Engineering an antibody Fv against the copper chaperone CopZ

CopZ is a small bacterial protein that carries copper ions to partner proteins.

Target sequence: MKQQFSIEGMSCNHCAARVEETVSALDGVQKVKVNLKKANGTVKFDETKVQSEKICQAINGLGYKAEVI

The starting Fv was VH: QVQLLESGGKLVKPGGSLRLSCAASGFTFIDYFMIWIRQAPGKGLEWISYIGSLSIKIIYADSLMGRFTISRDNAKNSLYLQMNSLRTEDTAVYYCARIPFPSDLMTSPDDLLIHWGQGTLVTVSS VL: DIVMTQSPLSLPVTPGEPASISCRSSQSLLDLNGNSLLEWYLQKPGQSPQLLIYLGSNRYSGVPDRFSGSGSGTDFTLKISRVEAEDAGVYYCMQYESTPITFGGGTKVEIK

This is the structural model for those sequences.
Amino acid sequence: MKQQFSIEGMSCNHCAARVEETVSALDGVQKVKVNLKKANGTVKFDETKVQSEKICQAINGLGYKAEVI
Amino acid sequence: QVQLLESGGKLVKPGGSLRLSCAASGFTFIDYFMIWIRQAPGKGLEWISYIGSLSIKIIYADSLMGRFTISRDNAKNSLYLQMNSLRTEDTAVYYCARIPFPSDLMTSPDDLLIHWGQGTLVTVSS
Amino acid sequence: DIVMTQSPLSLPVTPGEPASISCRSSQSLLDLNGNSLLEWYLQKPGQSPQLLIYLGSNRYSGVPDRFSGSGSGTDFTLKISRVEAEDAGVYYCMQYESTPITFGGGTKVEIK
């Protein structure tokens, strides 16, 4: 499954890298790409192992705000 | 108070190996990306490696790829640099440092700047 | 790679006189909040580098107010309004907007 997320609050490339790493570490996540300037990310994941709500929770735990688009 | 303390620097012969350590305290280590920086005697500062919080994002300076390995142990709040095939040009003071991550949860001035350790001297000589 | 160019390379200064150090980056250092991801350091003889200025213009805690940073994006200046003997050493600018993290070549400030 491939889904796009809005991600508000990232200010720098290191912030984007932190989101990518944190989401990539979730079991079932296959690919993560964050676009800093557009304030979004695309995640490819196995929906039998991880849900979009958990991806949002992981990003929110870093101090950003994520929503499914 | 953020503190970073490097250790393990010593005299080694060319071709040898050495592992440096960096002990972190005063912050939640797993929340931060870490880097190594070095300075040869009488020379400028050079970044050498970058590691993400979960050891997934790892980057080396092009000139050092293949000889050095960055790693971290989040349970021990420790950063490491394994240096192999050492050359005399690797003689330097080695510093660890912490990358800032501004966010809604990180509003302290300490979260807006890079924190450095005190350094550990590596000498590569016959 | 972002190239950081400092000038001058050497700056002899009479005590009590002002000093000015330039740092130029080959690309913008601005983050999305409009902050420049640029720090200034002083390395005194025999010591580790110490932070003076963060985000281009903010003086770090405990740094005397004779130090000031200005500029944004690509052109940065560190000024010392009245140089003191303890200000001698090598000054470095550093960017961390992107990897590789890069430093200026240094400016050696000497007290005459």

The site covered a helix spanning N13 to A25, the preceding M10 to C12 loop, L36, and the stretch from G61 to Y64. Antibody residues below carry VH or VL and are numbered sequentially along each chain; all others belong to CopZ. Every structure and outcome here was computed, and none was measured. Each mutant was built on the baseline, the best design up to that point.

VL Y96D, in CDR-L3, was predicted to impair binding. The tyrosine had hydrogen-bonded to H14 through its backbone. Aspartate also bonded to H14 and lay against it, but VH Y50 and VH F101 stopped packing on that histidine, a loss that may have outweighed the gain.

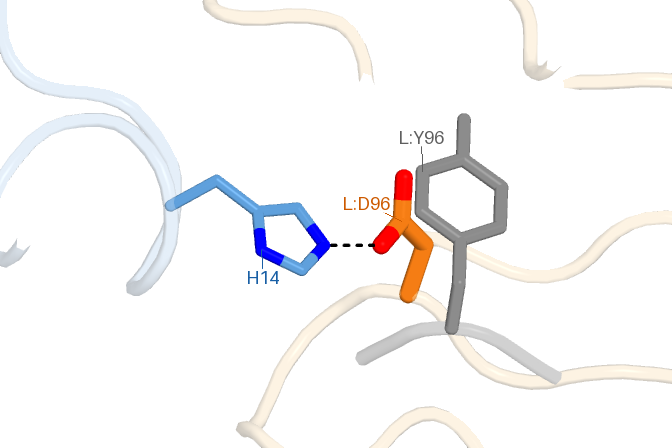
VL Y96D beside H14, with the old side chain gray, the new one orange and the target's residues blue. Each close-up shows one of several predicted models, with close polar atoms joined by dashes; the text goes by what most predictions agree on, which may be fewer bonds.

VH Y50I, in CDR-H2, made the modelled interaction much weaker. Tyrosine had both packed against H14 and hydrogen-bonded to it. Isoleucine, shorter and without a polar group, kept no steady contact with the target.

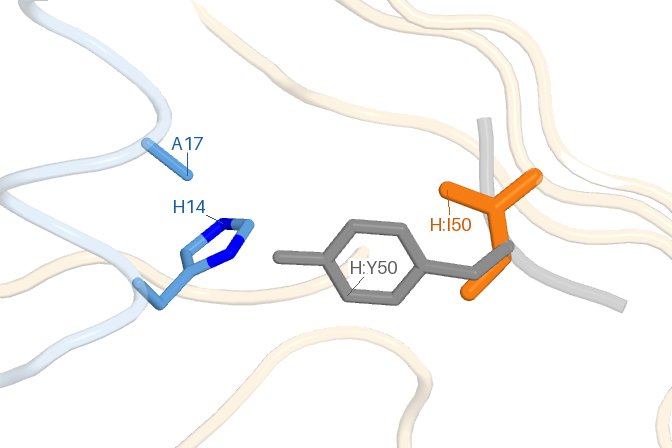
VH Y50I with H14 and A17.

The pair VH Y50F and VL E97S came out far behind in the prediction. Phenylalanine kept the ring but had no lasting hold on H14, suggesting that the hydroxyl mattered. However, serine in CDR-L3 also gave up glutamate's side-chain hydrogen bond to N13, so the blame could not be assigned.

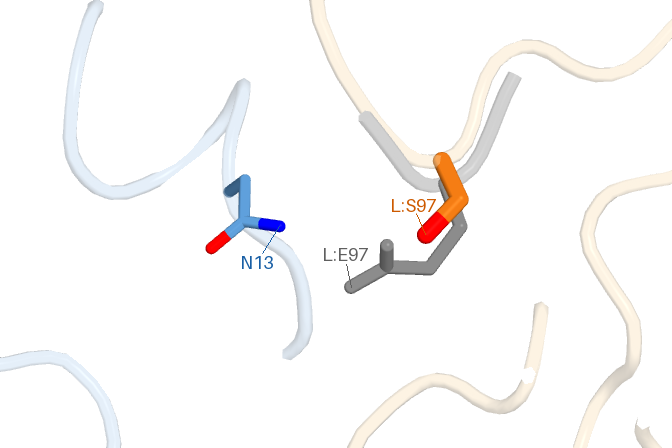
VL E97S beside N13.

With VL L32W, in CDR-L1, the Fv was expected to be a much weaker binder. Tryptophan preserved leucine's backbone bond to S11 and its packing on S11 and L36, and also reached K37. These contacts did not explain the decline, although the bulky ring may have fitted poorly.

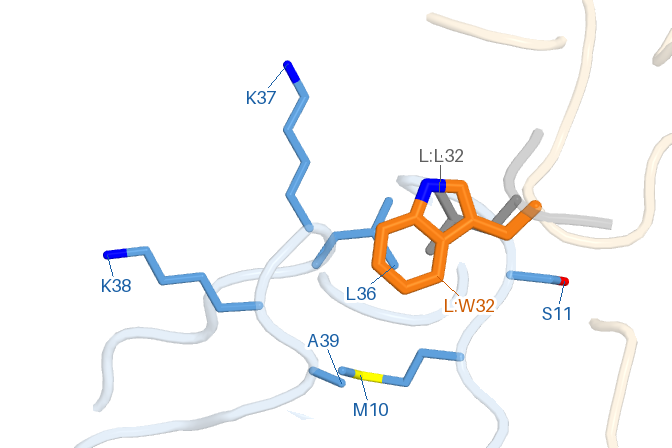
VL L32W with M10, S11, L36, K37, K38 and A39.

VH L54F, in CDR-H2, was computed to be favorable. Leucine had packed only on E21, whereas phenylalanine extended over T22 and A25 too, keeping the backbone bond to E21. Covering more of the helix probably made up for losses elsewhere, including the salt bridge from VH D31 to R18. This mutant became the baseline.

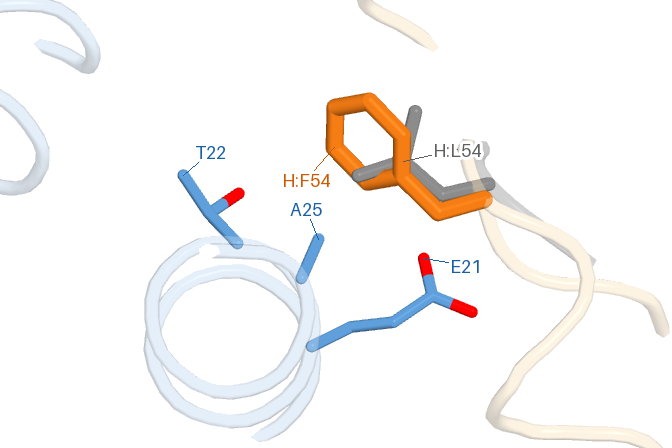
VH L54F with E21, T22 and A25.

Together, VH D31N and VL T99L strengthened the modelled interaction, and both were kept. Asparagine in CDR-H1 retained the backbone bond to R18, while leucine in CDR-L3 only grazed H14, as threonine had. Elsewhere, VH K57 gained packing on A17 and a salt bridge with E20. The benefit may have been indirect, and neither mutation could be credited alone.

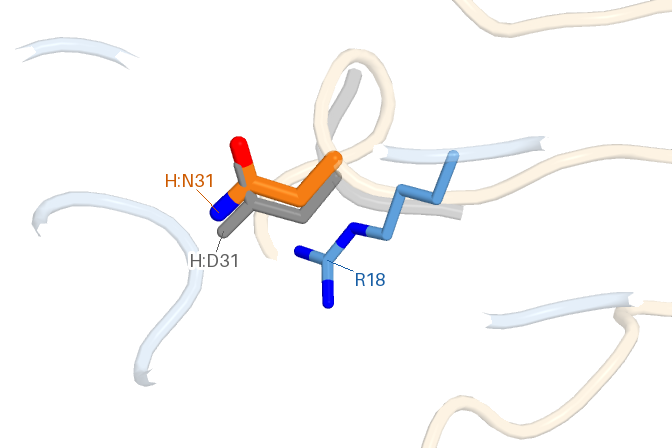
VH D31N beside R18.

VH S103N, in CDR-H3, left predicted binding about the same. Serine had bonded to the L62 backbone and packed on G63 and Y64; asparagine bonded to the G63 backbone instead. Neighboring VH P102 switched its backbone bond from Y64 to S11. One polar arrangement apparently substituted for another, and the baseline kept serine.

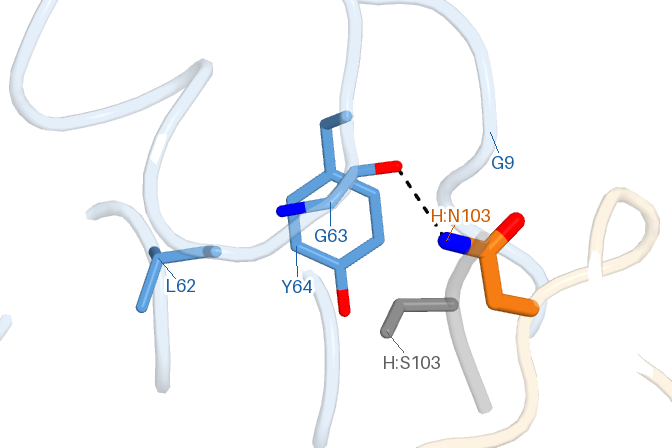
VH S103N with G9, L62, G63 and Y64.

VH S53K, in CDR-H2, was computed to be strongly unfavorable. Lysine kept the backbone bond to E21 and added a hydrogen bond to T22, but brought a positive charge close to R18. VH Y50 also let go of H14. Charge repulsion and the loss of that anchor were the likely costs.

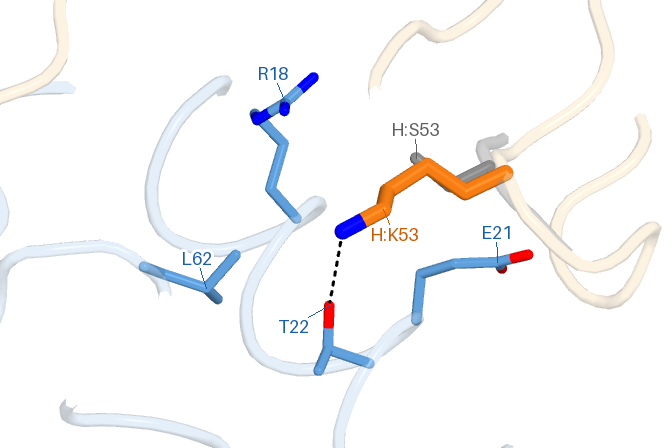
VH S53K with R18, E21, T22 and L62.

Combining VH G52H with VH L105Q gave a far weaker modelled interaction. Where glycine in CDR-H2 had scarcely met E21, histidine packed on it and bonded to T22. Glutamine in CDR-H3 lost leucine's packing on L62 and G63. The Fv shifted on the target, parting VH Y50 from H14 and VH F33 from A17. Crowding by histidine was plausible, but either mutation could have contributed.

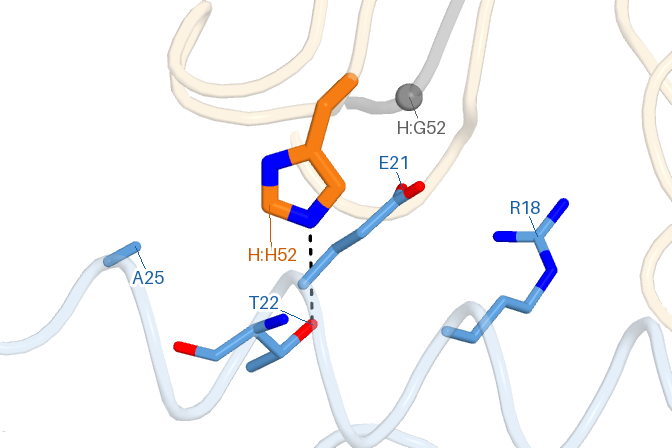
VH G52H with R18, E21, T22 and A25.

The mutant carrying VL L32K and VL Y96Q fell behind in the prediction. Lysine bonded to the M10 backbone but abandoned leucine's contacts with S11 and L36. Glutamine kept the backbone bond to H14, yet VH Y50 again lost its grip there. The effects of the two mutations could not be separated.

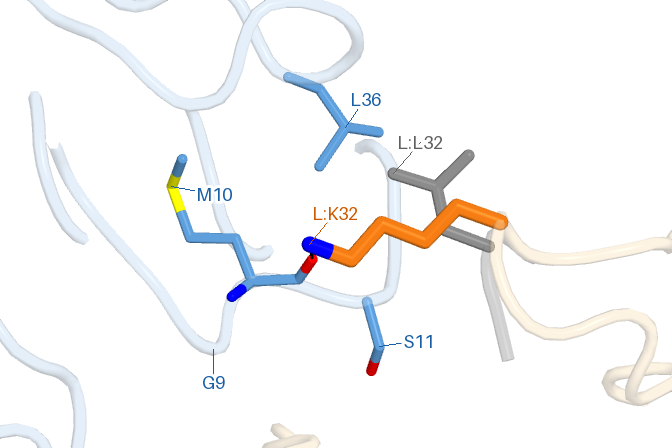
VL L32K with G9, M10, S11 and L36.

VH P102F, in CDR-H3, was predicted to improve binding. Phenylalanine kept proline's backbone bond to Y64 and added packing on C12, whose sulfur-containing side chain suits an aromatic neighbor. The backbones of VH I99 and VH P100 now bonded to R18, and VH F101 reached L62. Removing proline's constraint may have let the loop settle more closely. The mutation joined the baseline.

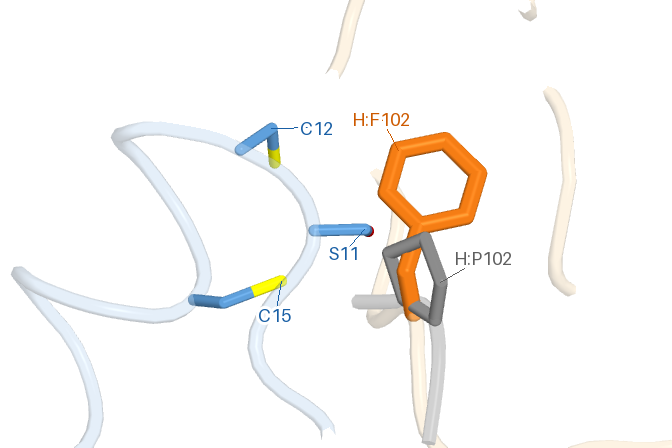
VH P102F with S11, C12 and C15.

Introducing VH I56K with VH S103I produced a weaker predicted binder. Lysine in CDR-H2 matched isoleucine's contacts with E21, S24 and A25, but formed no salt bridge. The new isoleucine in CDR-H3 could not make serine's side-chain bond to L62 and packed only on Y64. That loop's recently gained bonds to R18 also vanished, though neither mutation was tested alone.

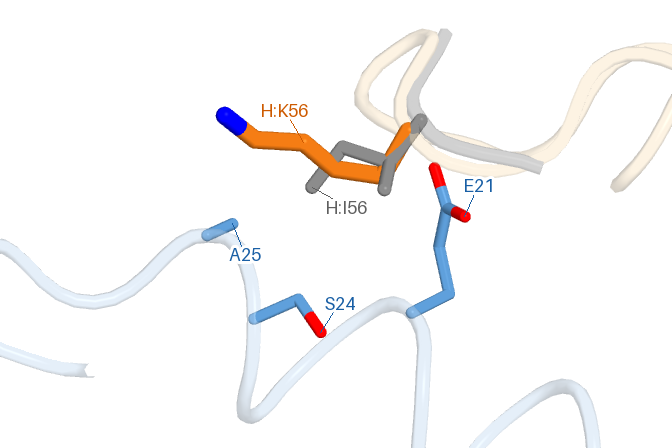
VH I56K with E21, S24 and A25.

VH F101Y made no clear difference to the prediction and was not adopted. Both rings packed on R18 and L62, and tyrosine added a hydrogen bond to the L62 backbone. Such a bond can bring little net gain when it merely replaces bonds to water.

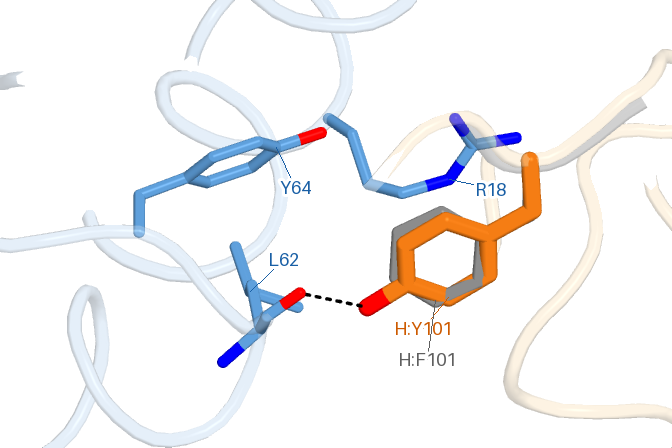
VH F101Y with R18, L62 and Y64.

After VL L37N, in CDR-L1, the modelled interaction got weaker. Leucine had packed on C12, which the polar asparagine hardly reached, and VL D31 lost contact with C12 too. The cysteine seemed to favor nonpolar cover.

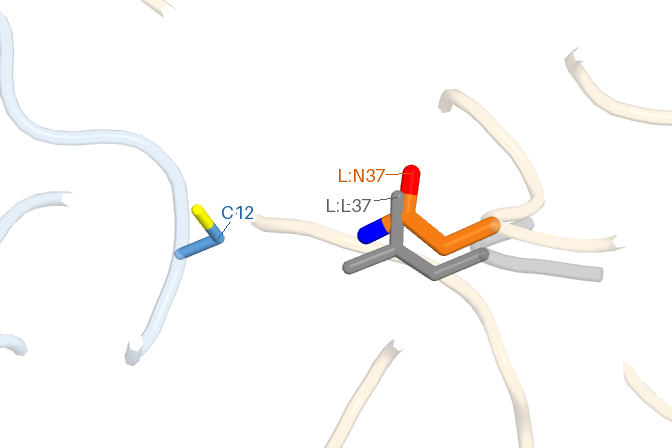
VL L37N beside C12.

VH K57Y and VH F102Y were jointly computed to be unfavorable. In CDR-H2, tyrosine packed more widely on the helix but replaced lysine's salt bridge to E20 with a hydrogen bond. The CDR-H3 tyrosine added packing on C15, while VL L37 lost C12. Either the missing charge pair or the disturbance around C12 could have been responsible.

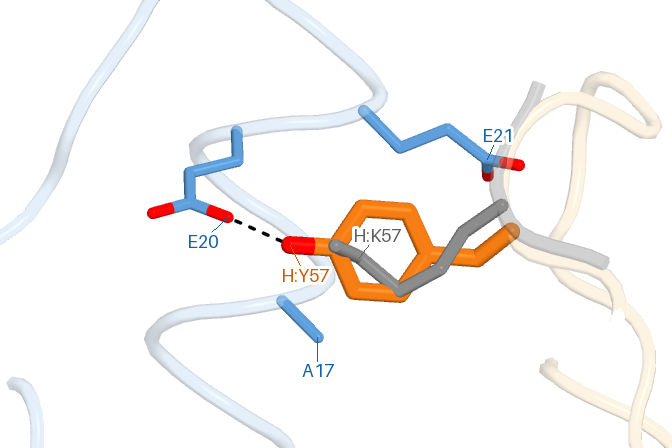
VH K57Y with A17, E20 and E21.

VH L105K came out level with the baseline in the prediction, so leucine stayed. Lysine still packed on L62 and G63, presumably through its long hydrocarbon stem, and added a bond to the G61 backbone without evident benefit.

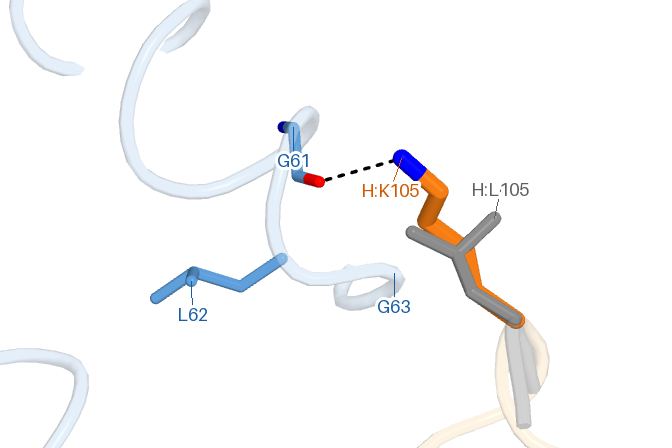
VH L105K with G61, L62 and G63.

VH I56H was expected to be a weaker binder. Histidine kept the backbone bond to E21 and the contacts with S24 and A25, but no longer packed on E21. The branched, nonpolar isoleucine probably fitted this surface better.

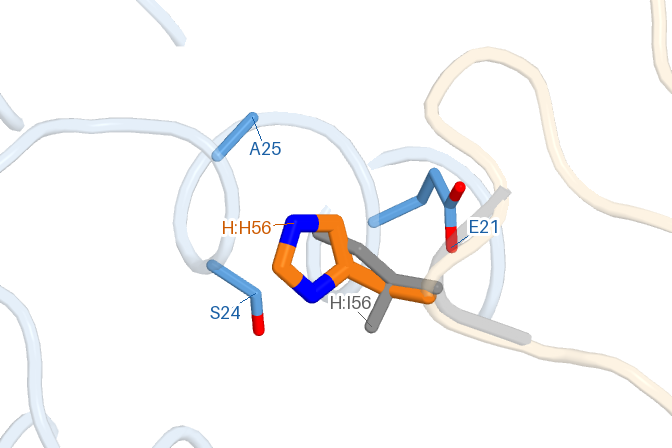
VH I56H with E21, S24 and A25.

VH Y50D was predicted to impair binding severely. Aspartate made no stable target contact in place of tyrosine's hold on H14, and CDR-H3 lost backbone bonds to R18. Polarity without tyrosine's reach appeared insufficient.

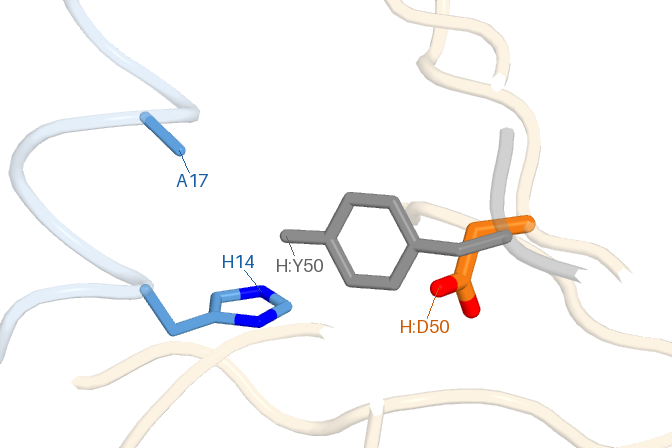
VH Y50D with H14 and A17.

The best design therefore carried VH D31N, VH L54F, VH P102F and VL T99L. It came out far ahead of the starting Fv in the prediction, with a confidently modelled interface.

Final sequence: VH: QVQLLESGGKLVKPGGSLRLSCAASGFTFINYFMIWIRQAPGKGLEWISYIGSFSIKIIYADSLMGRFTISRDNAKNSLYLQMNSLRTEDTAVYYCARIPFFSDLMTSPDDLLIHWGQGTLVTVSS VL: DIVMTQSPLSLPVTPGEPASISCRSSQSLLDLNGNSLLEWYLQKPGQSPQLLIYLGSNRYSGVPDRFSGSGSGTDFTLKISRVEAEDAGVYYCMQYESLPITFGGGTKVEIK

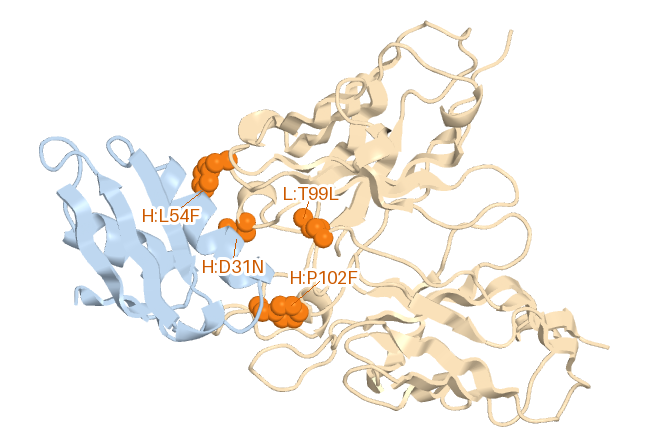
The final complex, with CopZ pale blue, the Fv pale orange and side chains that differ from the start as orange spheres.

Overall, the predictions favored tyrosine at VH 50 to pack on and hydrogen-bond to H14, supported by tyrosine at VL 96. Along the helix, CDR-H2 backbone groups held E21, with phenylalanine at VH 54 and isoleucine at VH 56 covering the nearby surface. Lysine at VH 57 paired with E20, though its contribution was not isolated. C12 favored nonpolar neighbors, namely phenylalanine at VH 102 and leucine at VL 37, while leucine at VL 32 suited S11 and L36. Near L62, VH 101 accepted phenylalanine or tyrosine, VH 103 serine or asparagine, and VH 105 leucine or lysine. The predictions argued against replacing VH Y50, placing positive charge at VH 53 beside R18, putting tryptophan at VL 32, or gaining hydrogen bonds at the expense of the hold on H14.